Scientist: A phenylalanine at the end of a helix stands out among the charged residues of this site. The target is a DUF4148 domain-containing protein from Alphaproteobacteria.

Target sequence: MRVHNFCAALVTAAVLASGALPAGADEYFGSYVARLSPDDHRASDNYPLDNAAQVVRQDRANYHKFGVVDSEDDDDPWFGTAEARAQMQRMLERPGAIDGPTRQAIMNGTPLVEVQVYSRSLRVLLLR

Starting antibody Fv: VH: EVTLKESGPALVKPTQTLTLTCTFSGFSLSESDTAVGWIRQPPGKALEWLANILANDKKDYNPSLKNRLTISKDTSKNQVVLTMTNMDPVDTATYYCARITKKGLDVWGQGTMVTVSS VL: DIQMTQSPSSLSASVGDRVTITCLASEDIFISLAWYQQKPGKAPKLLIYVASNLESGVPSRFSGSGSGTDYTLTISSLQPEDFATYYCQQDEEAEDTFGGGTKVEIK

A model of the two together, with the target as the first chain:
Amino acid sequence: MRVHNFCAALVTAAVLASGALPAGADEYFGSYVARLSPDDHRASDNYPLDNAAQVVRQDRANYHKFGVVDSEDDDDPWFGTAEARAQMQRMLERPGAIDGPTRQAIMNGTPLVEVQVYSRSLRVLLLR
Amino acid sequence: EVTLKESGPALVKPTQTLTLTCTFSGFSLSESDTAVGWIRQPPGKALEWLANILANDKKDYNPSLKNRLTISKDTSKNQVVLTMTNMDPVDTATYYCARITKKGLDVWGQGTMVTVSS
Amino acid sequence: DIQMTQSPSSLSASVGDRVTITCLASEDIFISLAWYQQKPGKAPKLLIYVASNLESGVPSRFSGSGSGTDYTLTISSLQPEDFATYYCQQDEEAEDTFGGGTKVEIK
């Protein structure tokens, strides 16, 4: 975990109503690193996931429900609840959260990614 | 192949502590994506989740009951133990243990009926 | 603390009828929903997992659908052995919350 715990309330408070947004800039809160393992690509052995946002969400569901099984996975303070992960998925589905090359790497392999958390957005960076 | 069986007292007096044991076979609680959970069902009522314990010893409790519940495991005996304090007649139910995987509660024990009365 | 609302709470149907049961989650649970069948005096049995996948040995007349908050269990042609109580359950969070159940009775 790369910054202090502060984001769970802000993720839930990141309401996308344009007329109600605070005046402040989109501030960086921190990031976590995760290996998007084969288990993250499936809801179960027989249910492959359809897109990169779902895979990223599944990684946090697997981590927070069953614990760390891979030494390359960081803890995070933001995505421990279903409500937070649902909001995570909605933010990841927005343009700019996951660029094309990163989406292809996620869907075609088991990349190591950094998920950067901002006050109103998320960004997924391919590390390798 | 995979089985779970609940054991414990059939009758408990109000205020006493209930201890239930789940003994299972066909799997080990050393596998990283496996857990054992406890669920109860009062007569004629819906299922109510109580607690889970994972292979890494992570424990999750029903928030409305967490002050009364303790879950533990003995992996060498393939057992999970649930303790529930301060029993009351409203706690009369069939108590189940079940294996938890990414499918959910995929194998259930037969259940054990616990009656709480004077 | 996810709440699961099942409807109807009970229904009466004839052999051969199409039966539909719905389950609403108070929060978006993605597709992390299971359905269980429970016959009187028996333990529940896993029927459907991950919203739509049939567990081994479950007849193809059972199907599940949905995502997000809204889920449906369908029995396309009800059989005598299908008279039971059905429960939905979310497994997106570790608090394995169940719906209130739907009792399917013979008409």
């Amino acid at each position: 975990m790369r910054v202090h715990n502060f984001c769970a309330a802000l993720v839930t408070a990141a309401v996308l109503a344009s007329g109600a947004l605070p005046a402040g800039a989109d501030e960086y809160f921190g990031s976590y690193v995760a290996r998007l393992s084969p288990d993250d690509h499936r809801a179960s052995d027989n249910y492959p996931l359809d897109n990169a946002a779902q895979v990223v969400r599944q990684d946090r569901a697997n981590y927070h429900k069953f614990g760390v099984v891979d030494s390359e996975d960081d803890d995070d303070p933001w995505f421990g609840t279903a409500e937070a992960r649902a909001q995570m998925q909605r933010m990841l589905e927005r343009p700019g959260a996951i660029d094309g090359p990163t989406r292809q790497a996620i869907m075609n392999g088991t990349p190591l990614v950094e998920v950067q958390v901002y006050s109103r957005s998320l960004r997924v960076l391919l590390l390798r | 192949e995979v089985t779970l069986k609940e054991s414990g007292p059939a009758l408990v007096k109000p205020t006493q502590t209930l201890t239930l044991t789940c003994t299972f076979s066909g799997f080990s609680l050393s596998e990283s994506d496996t857990a054992v959970g406890w669920i109860r069902q009062p007569p004629g009522k819906a299922l109510e989740w109580l607690a889970n314990i994972l292979a890494n010893d992570k424990k999750d409790y029903n928030p409305s009951l967490k002050n009364r519940l303790t879950i533990s495991k003995d992996t060498s005996k393939n057992q999970v133990v649930l303790t529930m304090t301060n029993m009351d007649p409203v706690d009369t139910a069939t108590y189940y243990c079940a294996r938890i995987t990414k499918k959910g509660l995929d194998v259930w024990g037969q259940g054990t009926m616990v009656t709480v009365s004077s | 603390d996810i709440q699961m609302t099942q409807s109807p709470s009970s229904l009466s149907a004839s052999v051969g009828d199409r039966v539909t049961i719905t389950c609403l989650a108070s929060e978006d649970i993605f597709i992390s929903l299971a359905w269980y069948q429970q016959k009187p005096g028996k333990a529940p049995k896993l029927l459907i997992y991950v919203a739509s996948n049939l567990e081994s040995g479950v007849p193809s007349r059972f199907s599940g659908s949905g995502s997000g908050t809204d889920y449906t269990l369908t029995i396309s042609s009800l059989q005598p052995e299908d008279f039971a109580t059905y429960y939905c359950q979310q497994d997106e969070e570790a608090e394995d919350t169940f719906g209130g159940g739907t009792k399917v009775e013979i008409k």

Colleague: Every gain, loss or lack of change here is computed rather than measured, as are the structures. Numbering runs sequentially along each chain. Antibody residues are labelled heavy or light; the rest belong to the target.

Scientist: Heavy Asp33 in CDR-H1 sits near the similarly charged Asp39. What does heavy aspartate 33 to tyrosine do?

Colleague: That mutant is predicted to bind far more tightly and becomes the best design so far. The ring rests against Asp39, Asn62, Phe66 and Val69. Replacing repulsion with packing probably outweighs light Asp28 losing its bonds to Arg57.

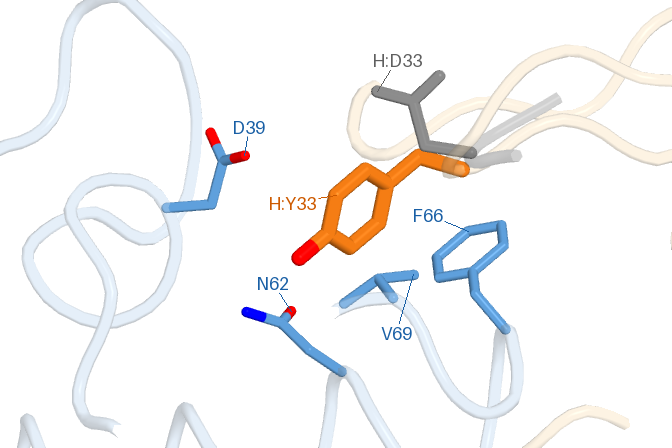
Heavy aspartate 33 to tyrosine, old side chain gray and new orange, with target Asp39, Asn62, Phe66 and Val69 blue. Each close-up shows one of several predicted models, with close polar atoms joined by dashes; a bond that most other predictions lack is treated as absent in the text.

Scientist: Heavy Lys102 in CDR-H3 hydrogen-bonds to the Asp39 and Arg42 backbones and touches Phe66. What about heavy lysine 102 to valine?

Colleague: It is expected to be a much weaker binder. Valine only contacts Asp39, and likely suffers from having no amine to offer the backbone carbonyls.

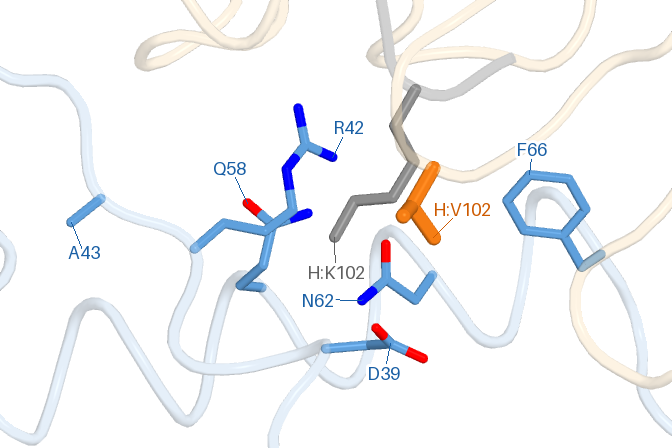
Heavy lysine 102 to valine, with target Asp39, Arg42 and Phe66.

Scientist: Light Asp28 in CDR-L1 now just leans on Ala86. And light aspartate 28 to serine?

Colleague: It comes out ahead in the prediction and is carried forward. Serine only grazes Ala82 and Ala86. Shedding a charge that no longer has a partner may help.

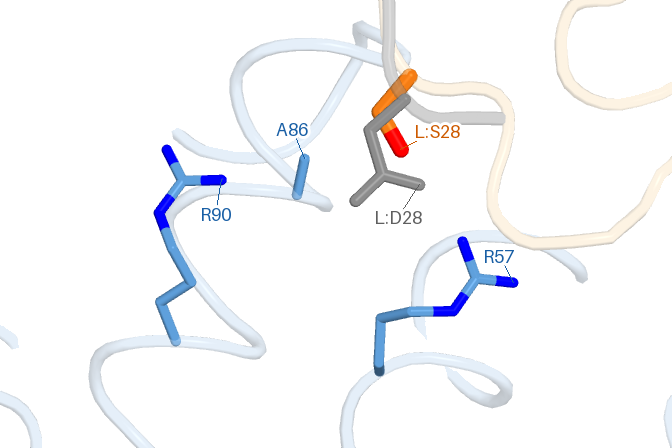
Light aspartate 28 to serine, with target Arg57 and Ala86.

Scientist: Heavy Lys102 now also touches Ser44. How does heavy lysine 102 to phenylalanine fare?

Colleague: It is predicted to bind far worse. The ring lies against Arg42, which apparently cannot replace the lost backbone hydrogen bonds.

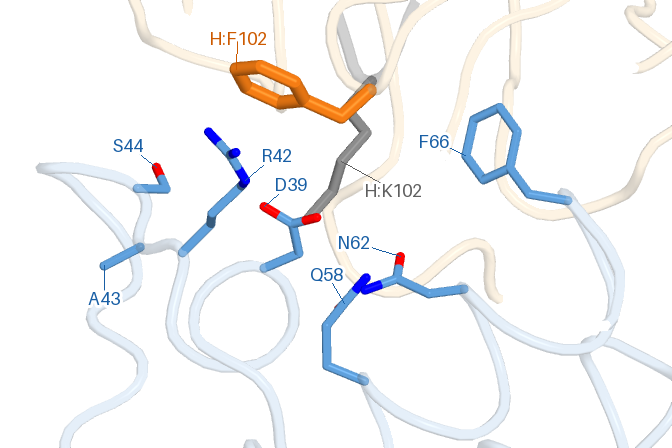
Heavy lysine 102 to phenylalanine, with target Asp39, Arg42 and Ser44.

Scientist: Light Glu92 in CDR-L3 forms salt bridges with Arg57 and Arg85 and touches Ala82. What about light glutamate 92 to aspartate?

Colleague: The prediction puts it far behind. The same contacts survive, so they don't explain the drop. Perhaps the shorter side chain reaches both arginines only with strain.

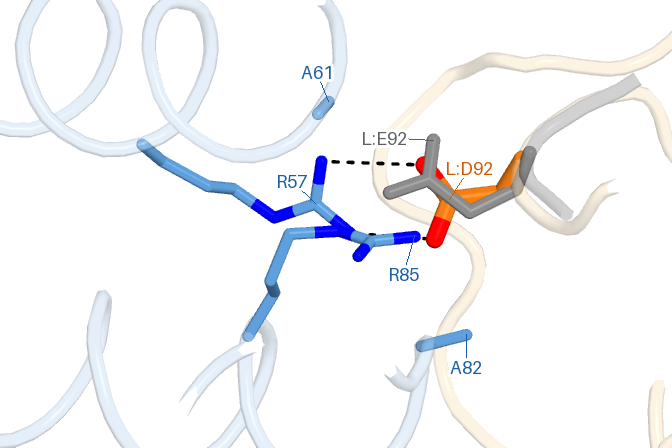
Light glutamate 92 to aspartate, with target Arg57 and Arg85.

Scientist: In CDR-L1, light Phe30 nestles against Leu49, Gln54, Arg57 and Gln89, and light Ile31 against Tyr47. Suppose we combine light phenylalanine 30 to tyrosine and light isoleucine 31 to methionine?

Colleague: The pair is predicted to bind much more weakly. The tyrosine contacts Arg57 and Ala86, while the methionine finds no lasting partner. Lost packing is the likely cause, though this mutant cannot apportion blame.

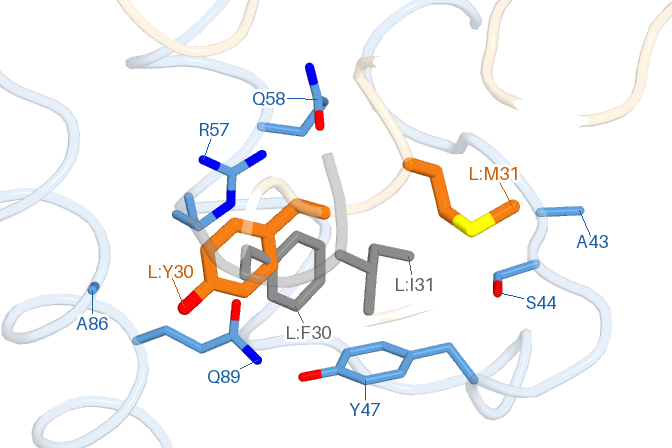
Light phenylalanine 30 to tyrosine and isoleucine 31 to methionine, with target Tyr47, Arg57 and Ala86.

Scientist: And light phenylalanine 30 to leucine, against those same four neighbours?

Colleague: Expect a much weaker binder. Leucine keeps Gln54 and Arg57 but misses Leu49 and Gln89, suggesting that this patch needs the ring's shape as well as hydrophobicity.

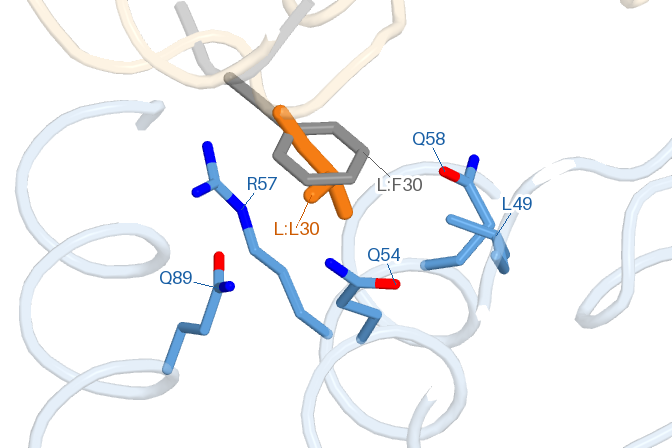
Light phenylalanine 30 to leucine, with target Leu49, Gln54, Arg57 and Gln89.

Scientist: What about light isoleucine 31 to methionine alone, beside Tyr47?

Colleague: It comes out far behind in the prediction. Methionine still touches Tyr47, but light Phe30 loses Leu49 and Gln54. The branched isoleucine may help position its neighbour.

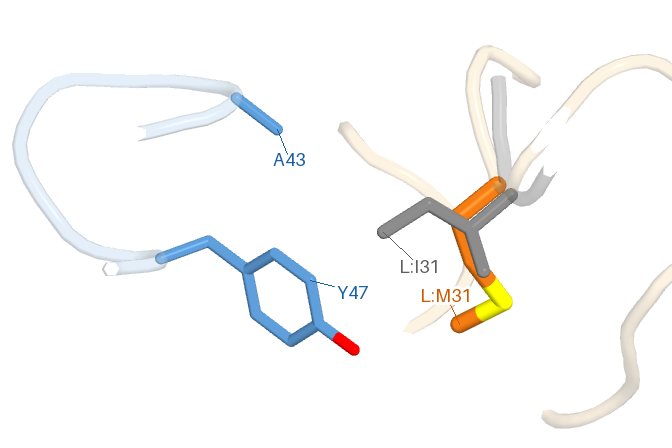
Light isoleucine 31 to methionine, with target Ala43 and Tyr47.

Scientist: Light Glu93 in CDR-L3 lies against Thr81 and Ala82, hydrogen-bonding to the latter's backbone. What does light glutamate 93 to leucine do?

Colleague: It is predicted to bind far worse. No reliable binding arrangement emerges, so its contacts are unknown. Glutamate may cap the helix starting at Ala82, which leucine's side chain cannot do.

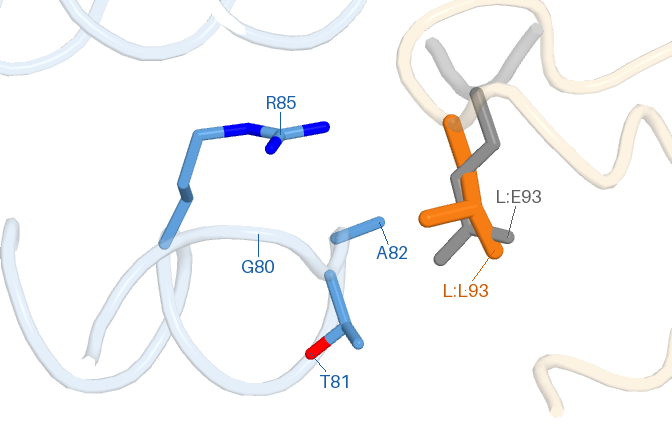
Light glutamate 93 to leucine, with target Thr81 and Ala82.

Scientist: Light Glu27 in CDR-L1 sits near Glu83, and light Asn53 in CDR-L2 hydrogen-bonds to the Asn46 backbone. How about light glutamate 27 to aspartate with light asparagine 53 to arginine?

Colleague: This is expected to be a stronger binder, and both mutations join the best design so far. Aspartate remains near Glu83, while arginine keeps the hydrogen bond and stretches along Asn46 and Tyr47. That added packing may help, but neither mutation is isolated.

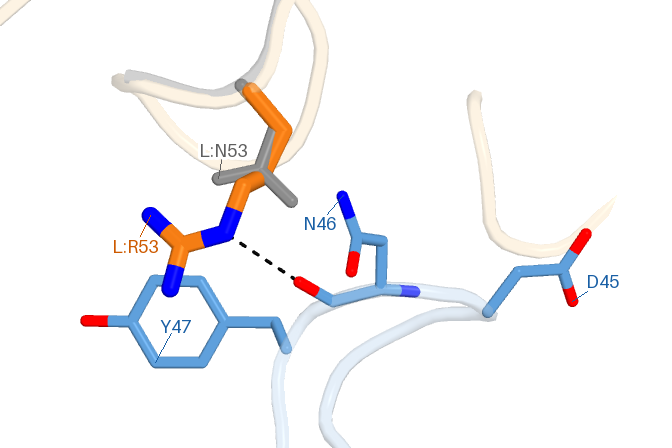
Light asparagine 53 to arginine, with target Asn46 and Tyr47.

Scientist: Heavy Tyr33 covers the Phe66 patch, and light Tyr49, in the framework, meets Ser44 and Asn46. What of heavy tyrosine 33 to phenylalanine with light tyrosine 49 to tryptophan?

Colleague: That mutant is predicted to bind much more weakly. Both rings keep their partners, but light Val50 loses Ser44 and light Arg53 loses its packing against Asn46. Missing hydroxyls or tryptophan's bulk could be responsible.

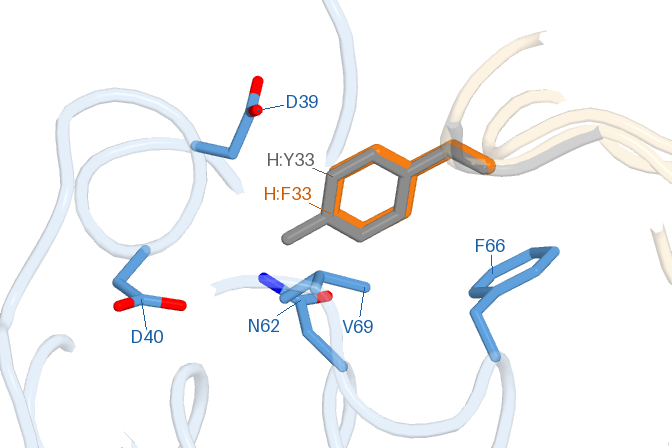
Heavy tyrosine 33 to phenylalanine, with target Asp39, Asn62, Phe66 and Val69.

Scientist: Light Val50 in CDR-L2 touches Ala43, Ser44 and Tyr47. Suppose light valine 50 to isoleucine accompanies heavy tyrosine 33 to histidine on the Phe66 patch?

Colleague: In the prediction, that falls far behind. Isoleucine keeps valine's partners, while histidine retains Asp39 and Phe66 but loses Asn62 and Val69. The smaller ring may cover too little, though either mutation could contribute.

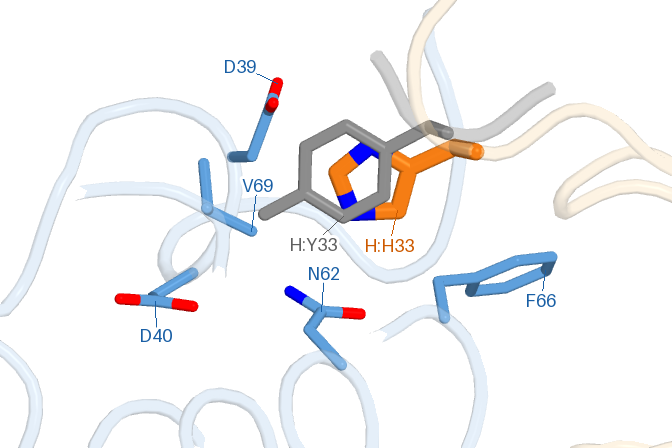
Heavy tyrosine 33 to histidine, with target Asp39, Asn62, Phe66 and Val69.

Scientist: Heavy Lys102 now adds a hydrogen bond from its backbone to Ser44. What about heavy lysine 102 to alanine?

Colleague: Much weaker binding is predicted. Alanine merely brushes Phe66, and the hydrogen bonds vanish. Like valine and phenylalanine, it probably lacks the long, charged donor this spot favors.

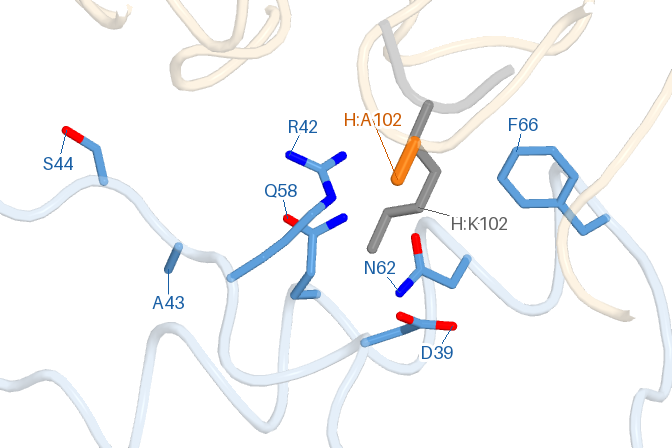
Heavy lysine 102 to alanine, with target Asp39, Arg42, Ser44 and Phe66.

Scientist: Light Arg53 lies along Asn46 and Tyr47, and light Glu93 holds the Ala82 backbone. And light arginine 53 to asparagine with light glutamate 93 to serine?

Colleague: The combination is predicted to bind far worse. Asparagine keeps only the Asn46 hydrogen bond, and serine just skims Lys65, Ala82 and Arg85. Both the lost packing and the lost bond to Ala82 may matter.

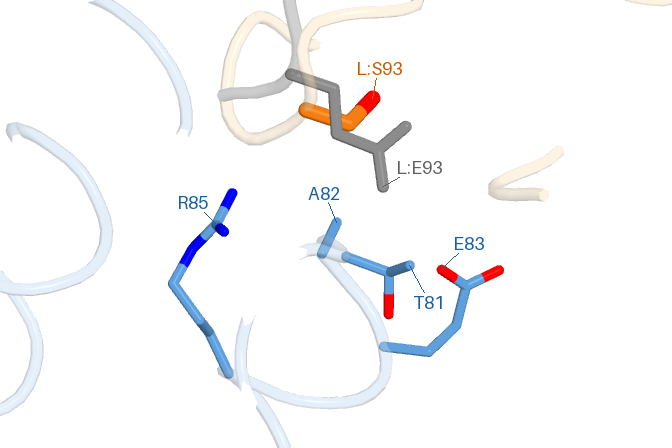
Light glutamate 93 to serine, with target Thr81, Ala82 and Arg85.

Scientist: Light Phe30 currently contacts Leu49, Gln54 and Arg57. How does light phenylalanine 30 to asparagine do?

Colleague: It is expected to be a far weaker binder. Asparagine hydrogen-bonds to Gln54 and touches Arg57 but loses Leu49, as tyrosine and leucine do. A polar bond seems a poor trade for the ring's fit.

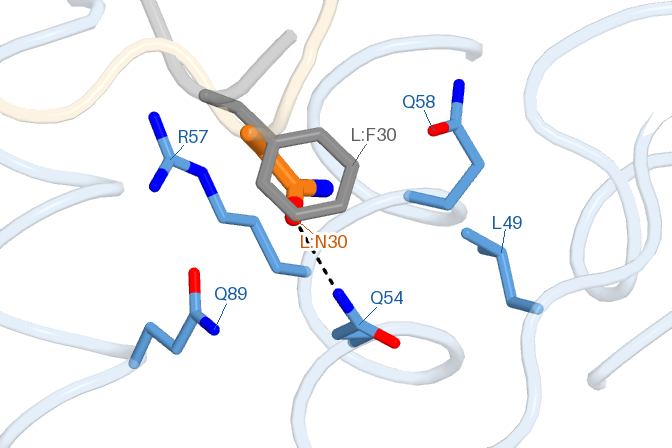
Light phenylalanine 30 to asparagine, with target Leu49, Gln54 and Arg57.

Scientist: Light Asp27 remains near the negative Glu83. What about light aspartate 27 to serine?

Colleague: Predicted binding is about the same, so aspartate stays. Serine hardly reaches Glu83, and the repulsion it removes is probably minor.

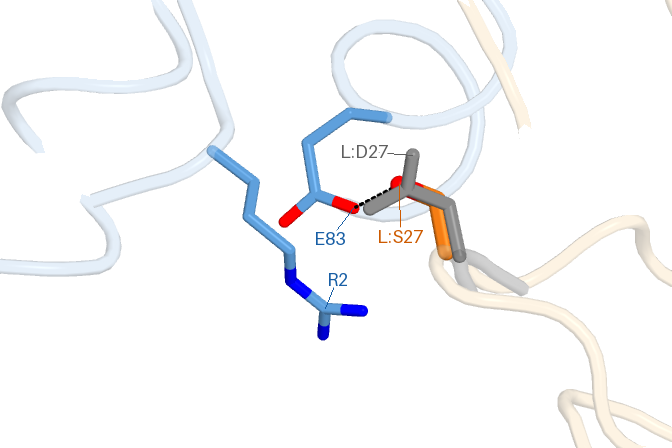
Light aspartate 27 to serine, with target Arg2 and Glu83.

Scientist: Which design leads overall?

Colleague: The one with heavy Tyr33 and light Asp27, Ser28 and Arg53. It is predicted to bind far more tightly than the start, with a confidently modelled interface.

Its sequence: VH: EVTLKESGPALVKPTQTLTLTCTFSGFSLSESYTAVGWIRQPPGKALEWLANILANDKKDYNPSLKNRLTISKDTSKNQVVLTMTNMDPVDTATYYCARITKKGLDVWGQGTMVTVSS VL: DIQMTQSPSSLSASVGDRVTITCLASDSIFISLAWYQQKPGKAPKLLIYVASRLESGVPSRFSGSGSGTDYTLTISSLQPEDFATYYCQQDEEAEDTFGGGTKVEIK

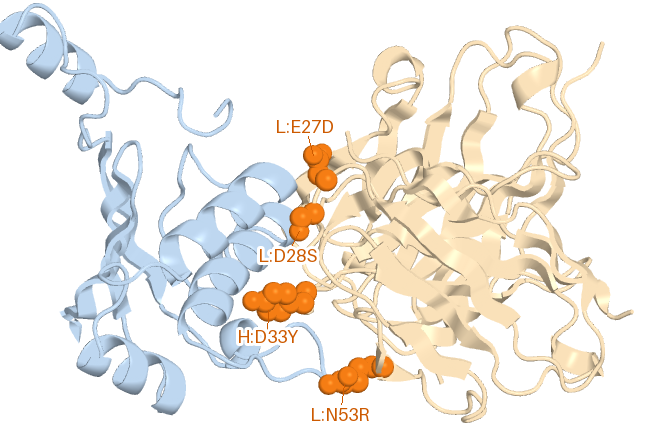
The final complex, target pale blue and binder pale orange, with side chains that differ from the start as orange spheres.

Scientist: So what does this target want from a binder?

Colleague: On the heavy chain, the predictions favor tyrosine at 33, covering the Phe66 patch, and lysine at 102, reaching the Asp39 and Arg42 backbones. On the light chain, they favor phenylalanine at 30 against Leu49, branched isoleucine at 31, and glutamates at 92, for Arg57 and Arg85, and at 93, for the Ala82 backbone. Light Arg53 may add useful packing, and light Asp91 and Asp96 pair with Lys65, though neither aspartate is varied. Light 28 prefers serine to aspartate, while light 27 tolerates either.

The predictions argue against an acid at heavy 33, nonpolar replacements at heavy 102 or light 93, shortening light 92, and reshaping light 30 or 31, even when the mutation looks conservative.